User: Which surface of the target does this 82-residue minibinder cover? The target is the alkaline proteinase inhibitor/outer membrane lipoprotein Omp19 domain-containing protein from Sphingomonas sp. Leaf33, possibly a single domain of it.

Target: MGGEASSNQDSLMMREPSELTGRWTVFAGKTICTLAFTSDRIESANAWRVSDEARCLDGIAPRIVGWRPAPDGIELVSADRRTVVMFDAAGQGRSPQGEAIALRRATD

Starting binder: SKLKEAKRLIKKLRAFEEELQAAYDAGLITDQHVLSQYYQLKAFSKEIKSVPEENYYEAVQAFIKFFNDRHGEEPLKKRLGQ

Folding the sequences together gives this model.
Amino acid sequence: MGGEASSNQDSLMMREPSELTGRWTVFAGKTICTLAFTSDRIESANAWRVSDEARCLDGIAPRIVGWRPAPDGIELVSADRRTVVMFDAAGQGRSPQGEAIALRRATD
Amino acid sequence: SKLKEAKRLIKKLRAFEEELQAAYDAGLITDQHVLSQYYQLKAFSKEIKSVPEENYYEAVQAFIKFFNDRHGEEPLKKRLGQ
Repeated sequence: MGGEASSNQDSLMMREPSELTGRWTVFAGKTICTLAFTSDRIESANAWRVSDEARCLDGIAPRIVGWRPAPDGIELVSADRRTVVMFDAAGQGRSPQGEAIALRRATD
Repeated sequence: SKLKEAKRLIKKLRAFEEELQAAYDAGLITDQHVLSQYYQLKAFSKEIKSVPEENYYEAVQAFIKFFNDRHGEEPLKKRLGQ
């Protein structure tokens, strides 16, 4: 039995998950990964599923399974709900290896 | 009273934020999940400033639940005095 289902109210600065679903692109050096931020819930990760059909993230951070909104940003998380990558409001972040990466909504 | 308890908890959360701020300024935060904790504590500190004191208890309990749901209970357990 979960707690209050409307946890979005706990973070007034966070965007609704429905605003963020869709196709997104991660830029990591020369690597470009197109991902789907799905609405499929992963309760153990306290997040929604990231779909990565090309397995492109295997070269960046293979443990990423999910996404979730954060205050002024977006987090990609592992199955145990730990944040693997955090992107700020400008879509800027760092890989687990410390390299600069960027997240942008995919065009088309 | 609930207000007194809320103020105690807010003070302890601010102390945790200050600890992480010092680490951040020194370039010592190397782990993204710690960075996430820091940013969420900052967001709470900003948000609580606009909350009437009569609502402090609800606000701080909601934040603690949110934080624990995302990070597990360990980071706050010792800091809030259980």

Reply: The binder's second and third helices lie across the target's strands and loops from Arg68 to Met86, and reach the loop around Leu12 near its N-terminus. All structures here are computer models, and the effects on binding are predicted from those models rather than measured. Each mutant is compared with the parent, the best design up to that point.

User: What does S36I do in the binder?

Reply: It is predicted to be strongly deleterious. The binder's Ser36, in helix 2, hydrogen bonds to the target's Glu75 and rests against Thr83. With isoleucine, the model finds no reliable way to dock the binder. A branched hydrocarbon cannot replace that hydrogen bond and may crowd the site.

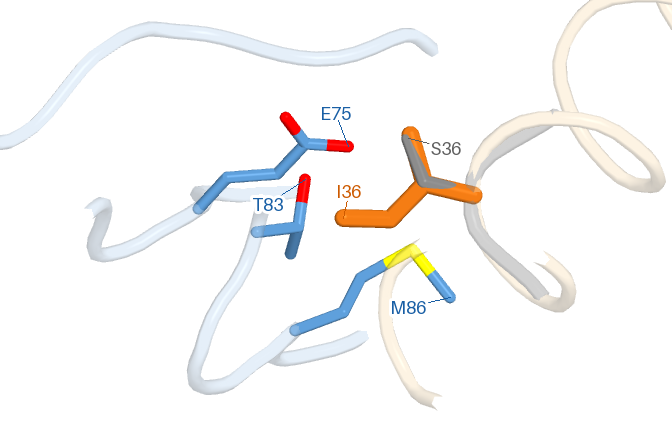
S36I laid onto the parent's pose near Glu75, Thr83 and Met86, with the old side chain gray, the new one orange and target residues blue. The close-ups each come from a single predicted structure, whose polar contacts are dashed; the discussion ignores those that don't recur across predictions.

User: And Q40F?

Reply: This mutant is far more likely to bind, by the model. Glutamine and phenylalanine at this helix 2 position both lie against the target's Pro71, while the binder's Tyr39 gains contact with the target's Asp88. An aromatic face probably covers the nonpolar proline ring better than an amide does. Q40F joins the parent.

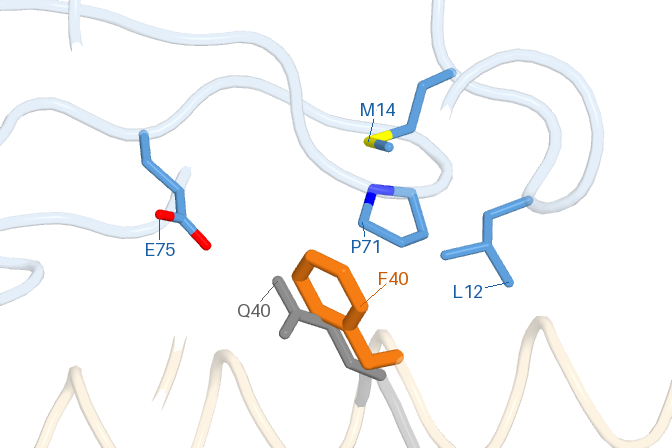
Q40F with the target's Leu12, Met14, Pro71 and Glu75.

User: How does S36N+F44M fare?

Reply: The pair is predicted to be highly deleterious. In the parent, Ser36 bonds to the target's Glu75, and Phe44, also in helix 2, only grazes the target's Leu12. The mutant has no dependable bound arrangement. Asparagine is polar but may be too large for the serine's place, although F44M could also be responsible.

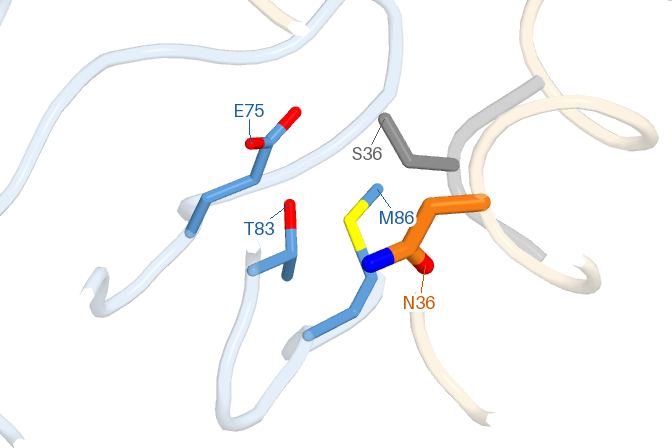
S36N with the target's Glu75, Thr83 and Met86.

User: What about A43S+F66G?

Reply: By the model, that mutant is much less likely to bind. In helix 2, Ser43 keeps the alanine's contact with the target's Pro71 and adds Met13. In helix 3, Phe66 lies against the target's Gln9, Leu12 and Met14, whereas glycine makes no lasting contact. Losing the ring is a plausible cause, and glycine can weaken a helix, but neither replacement is tested alone.

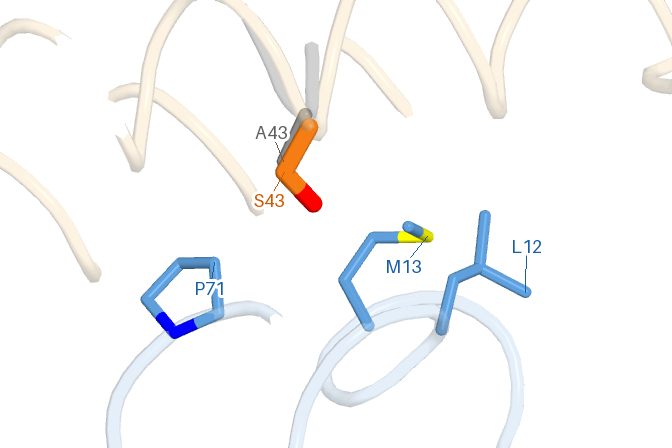
A43S with the target's Leu12, Met13 and Pro71.

User: What happens with F40W?

Reply: It is predicted to be strongly deleterious. The binder's Phe40 sits against the target's Pro71, but with tryptophan no convincing complex emerges. The space apparently accommodates one ring better than two fused rings.

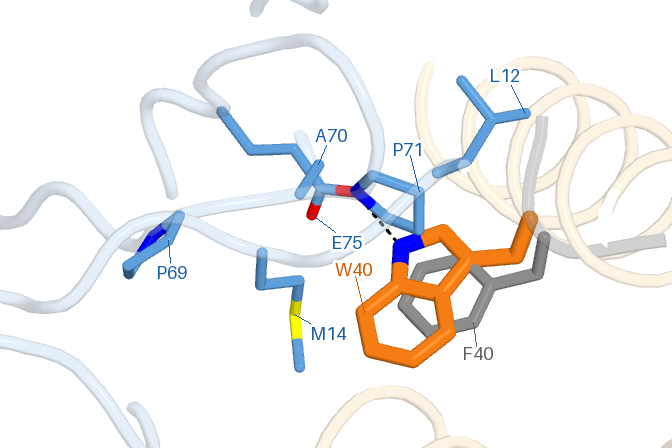
F40W with the target's Leu12, Met14, Pro69, Ala70, Pro71 and Glu75.

User: And D31Y?

Reply: The model makes this mutant less likely to bind. The binder's Asp31, in the loop before helix 2, forms a salt bridge with the target's Arg82. Tyrosine removes the negative charge and finds no stable contact in exchange, which probably explains the loss.

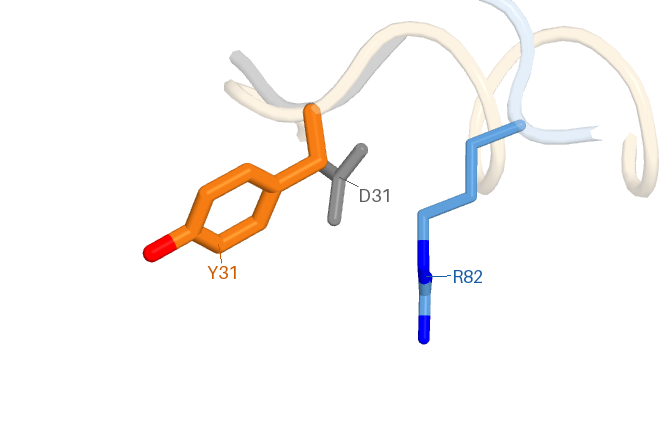
D31Y with the target's Arg82.

User: Does E47G change anything?

Reply: It is predicted to be neutral, so the parent stands. The binder's Glu47, in helix 2, rests on the target's Ser11, which glycine hardly reaches. That contact seems to contribute little.

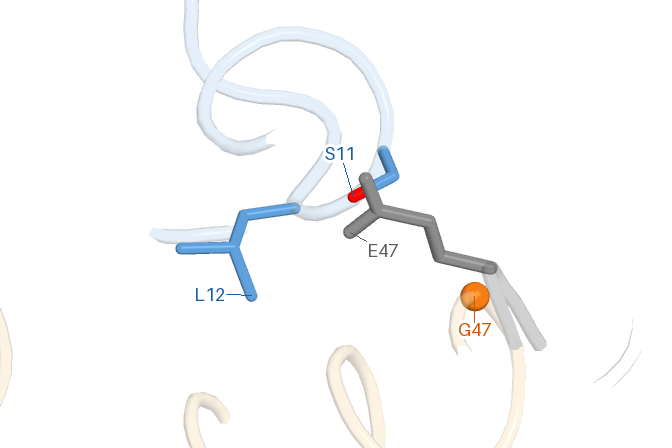
E47G with the target's Ser11 and Leu12.

User: What is the prediction for Q32Y?

Reply: This mutant is far less likely to bind, by the model. The binder's Gln32, in helix 2, lies along the target's Thr83, Val84 and Val85 and hydrogen bonds to the backbone of Met86. With tyrosine, the docking becomes uncertain. A rigid ring probably cannot follow the strand and reach its backbone as a slender amide does.

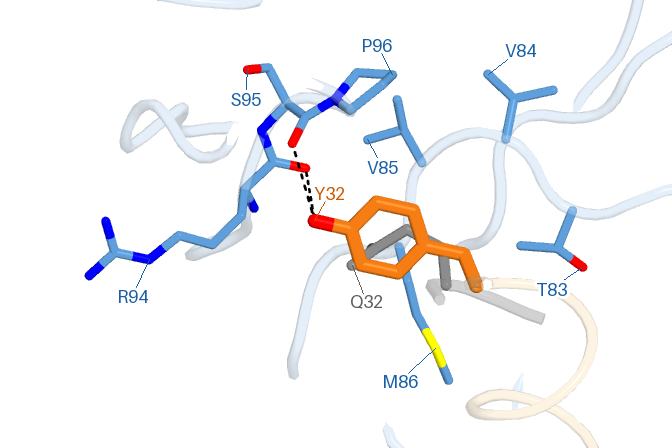
Q32Y with the target's Thr83 to Met86 and Arg94 to Pro96.

User: How about F66Q?

Reply: The replacement is predicted to be deleterious. Of the phenylalanine's contacts with the target's Gln9, Leu12 and Met14, glutamine keeps only Leu12. The binder's Glu47 gains a hydrogen bond to the backbone of the target's Met13, but that does not compensate. A flexible polar chain seems to cover this largely nonpolar patch less well than a ring.

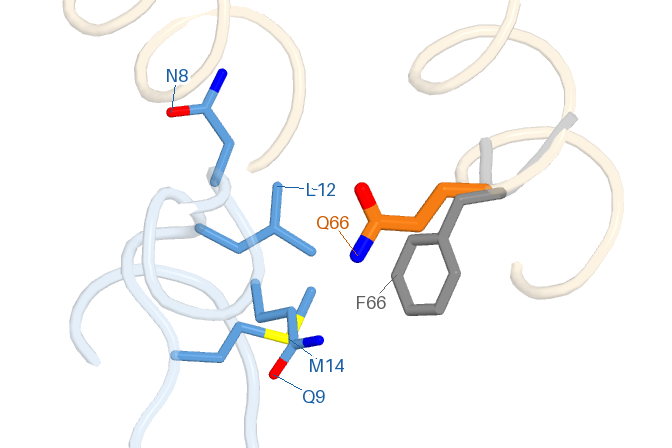
F66Q with the target's Asn8, Gln9, Leu12 and Met14.

User: What does H33N do?

Reply: It is predicted to be beneficial. The binder's His33, in helix 2, leans on the target's Arg82. Asparagine keeps that contact, adds Thr83 and hydrogen bonds to its backbone, while the binder's Ser36 loses touch with Thr83. The smaller polar side chain may fit this loop more easily. H33N is carried forward alongside Q40F.

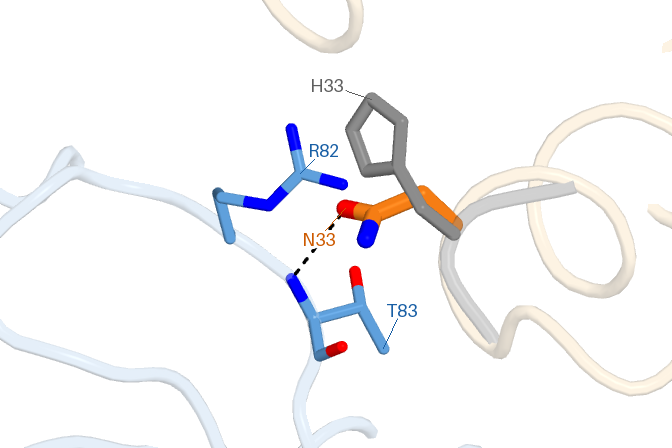
H33N with the target's Arg82 and Thr83.

User: And N33S at that same position?

Reply: That is predicted to be neutral, and the parent keeps asparagine. Serine only brushes the target's Thr83, giving up both the backbone hydrogen bond and the Arg82 contact. The bond therefore looks dispensable, and the advantage over histidine may owe more to small size.

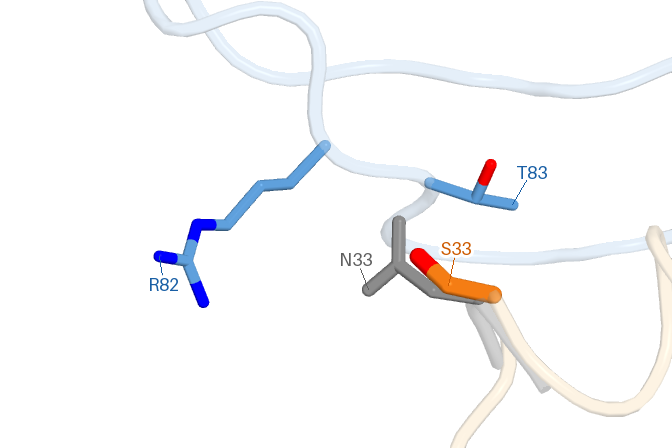
N33S with the target's Arg82 and Thr83.

User: How does F63I turn out?

Reply: By the model, the mutant is much less likely to bind. Both side chains at this helix 3 position touch the target's Leu12. Elsewhere, however, the binder's Ala43 loses Leu12, and its Asp69 loses a backbone hydrogen bond to the target's Arg81. The phenylalanine may help position both helices in a way that the shorter, branched isoleucine cannot.

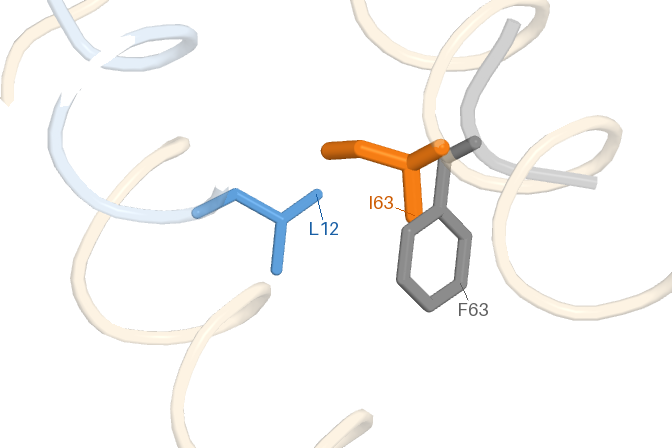
F63I with the target's Leu12.

User: What about L35E+F66Y?

Reply: Together they are predicted to be highly deleterious. In helix 2, Glu35 trades the leucine's packing against the target's Met86 for a salt bridge with Arg94. The binder's Tyr66 keeps the target's Leu12 and Met14 but loses Asn8, which Phe66 touches in this parent. Both replacements bring polar groups to nonpolar contacts, so either could be costly despite the new charge pair.

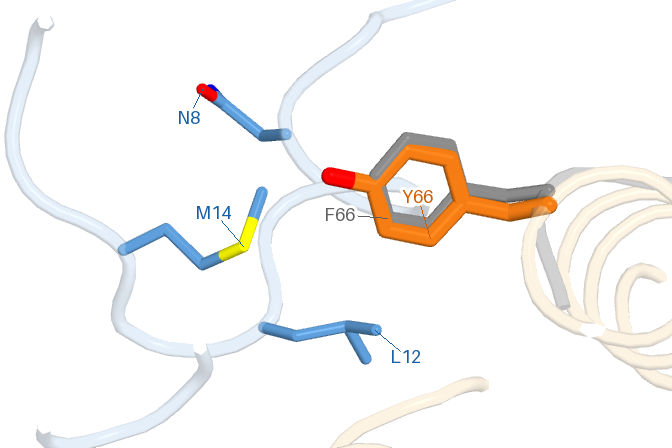
F66Y with the target's Asn8, Leu12 and Met14.

User: And F66H+D69H?

Reply: This pair is predicted to be neutral and is not carried forward. The binder's His66 holds the target's Leu12 and Met14 but not Asn8. Further along helix 3, His69 keeps the aspartate's backbone hydrogen bond to the target's Arg81. A compact ring may be enough at position 66, though one replacement could be offsetting the other.

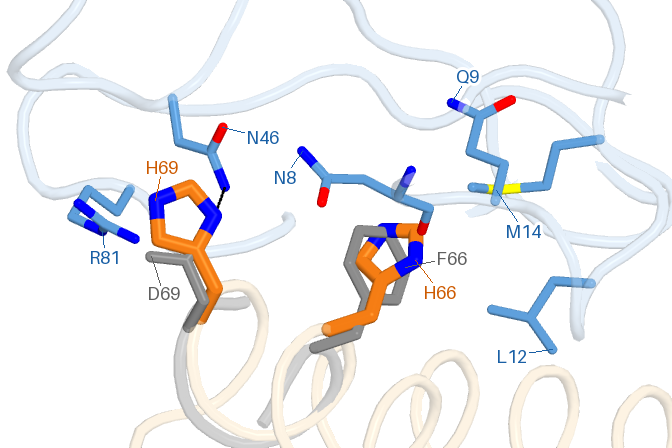
F66H+D69H with the target's Asn8, Gln9, Leu12, Met14, Asn46 and Arg81.

User: What comes of Y39F+D69Y?

Reply: The mutant is more likely to bind, by the model. In helix 2, Phe39 touches the target's Met86 and Asp88 just as tyrosine does. The binder's Tyr69 preserves the backbone bond to the target's Arg81 and adds packing against Asn46. The extra ring contact may help, as may shedding a hydroxyl near methionine, but their contributions cannot be separated. Both enter the parent.

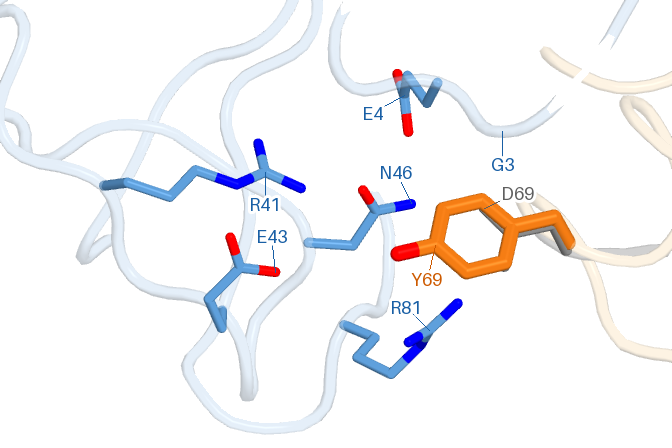
D69Y with the target's Gly3, Glu4, Arg41, Glu43, Asn46 and Arg81.

User: How does R70Q compare?

Reply: It is predicted to be deleterious. The binder's Arg70, in helix 3, lies against the target's Arg68 despite their like charges, hydrogen bonds to the backbone of Pro69 and forms a salt bridge with Glu75. Glutamine keeps the Arg68 contact and bonds to the target's Asn46, while the binder's Tyr69 gains packing on the target's Arg81. Losing the salt bridge and backbone bond apparently outweighs those gains and any relief from repulsion.

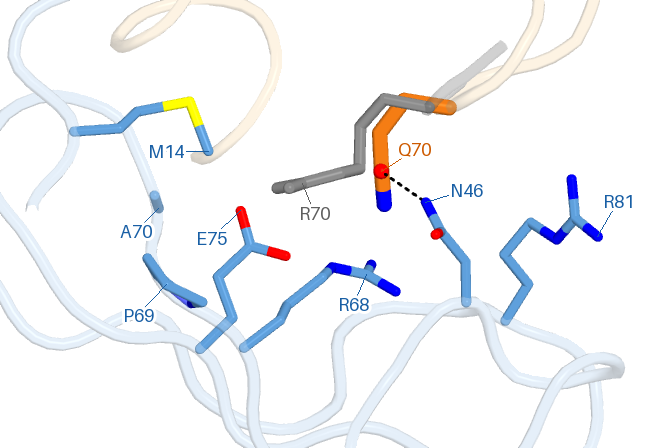
R70Q with the target's Asn46, Arg68, Pro69, Glu75 and Arg81.

User: And L35I+F40Y?

Reply: This mutant is less likely to bind, by the model. The binder's Ile35 still meets the target's Met86. Phe40 in this parent touches the target's Leu12, Met14 and Pro71, but tyrosine retains only Pro71. The binder's Lys46 gains a salt bridge with the target's Asp72, while its Arg70 loses the bond to the target's Pro69. A hydroxyl crowding a snug site would agree with the tryptophan result, though L35I may contribute.

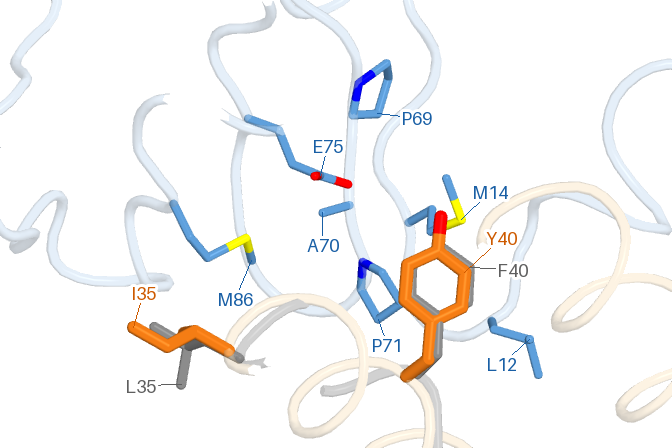
L35I+F40Y with the target's Leu12, Met14, Pro71, Glu75 and Met86.

User: What does Q32I do?

Reply: It is predicted to be strongly deleterious. The binder's Gln32 runs along the target's Thr83 to Val85 and bonds to the Met86 backbone, and with isoleucine the model cannot settle on a complex. Isoleucine, like tyrosine, lacks the amide, which suggests that hydrophobic contact cannot substitute for that bond.

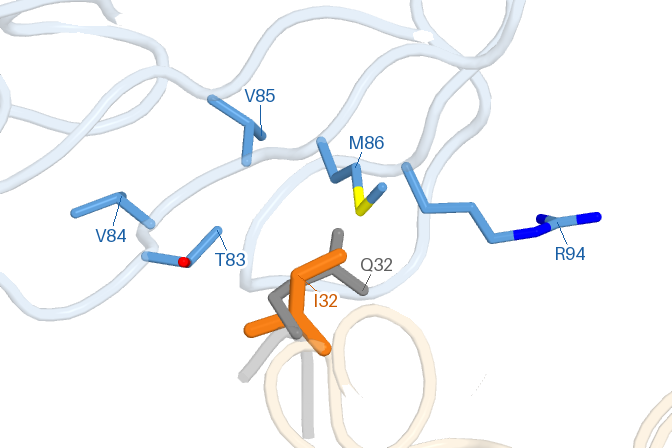
Q32I with the target's Thr83, Val84, Val85, Met86 and Arg94.

User: Which design comes out best overall, and what does this target want from a binder?

Reply: The best carries H33N+Y39F+Q40F+D69Y. By the model, it is far more likely to bind than the starting design, and its interface is predicted with confidence.

Final binder: SKLKEAKRLIKKLRAFEEELQAAYDAGLITDQNVLSQYFFLKAFSKEIKSVPEENYYEAVQAFIKFFNYRHGEEPLKKRLGQ

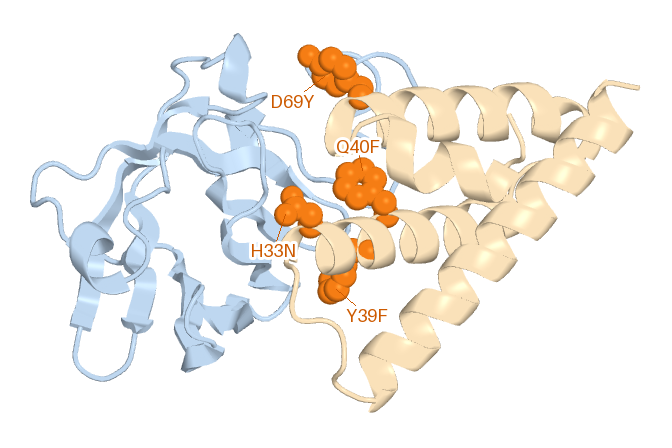
The whole final complex, with the target pale blue, the binder pale orange and side chains that differ from the start shown as orange spheres.

The predictions favor a cluster of binder rings over the target's Leu12, Met14 and Pro71: phenylalanine at positions 40 and 63, and phenylalanine or possibly histidine at 66. They also favor precise polar partners, with the binder's Gln32 at the target's Met86 backbone, its Ser36 and Arg70 at the target's Glu75, and its Asp31 near the target's Arg82.

Binder position 33 does best with a small polar residue, and position 47 tolerates losing its side chain. On the evidence of paired replacements only, the binder's Leu35 is worth keeping against the target's Met86, and Phe39 and Tyr69 are favored together.

The changes to avoid, by these predictions, are bulk at position 36, rings larger than phenylalanine at 40, isoleucine at 63, loss of the ring at 66, loss of the amide at 32, and removal of the charge at 31 or 70.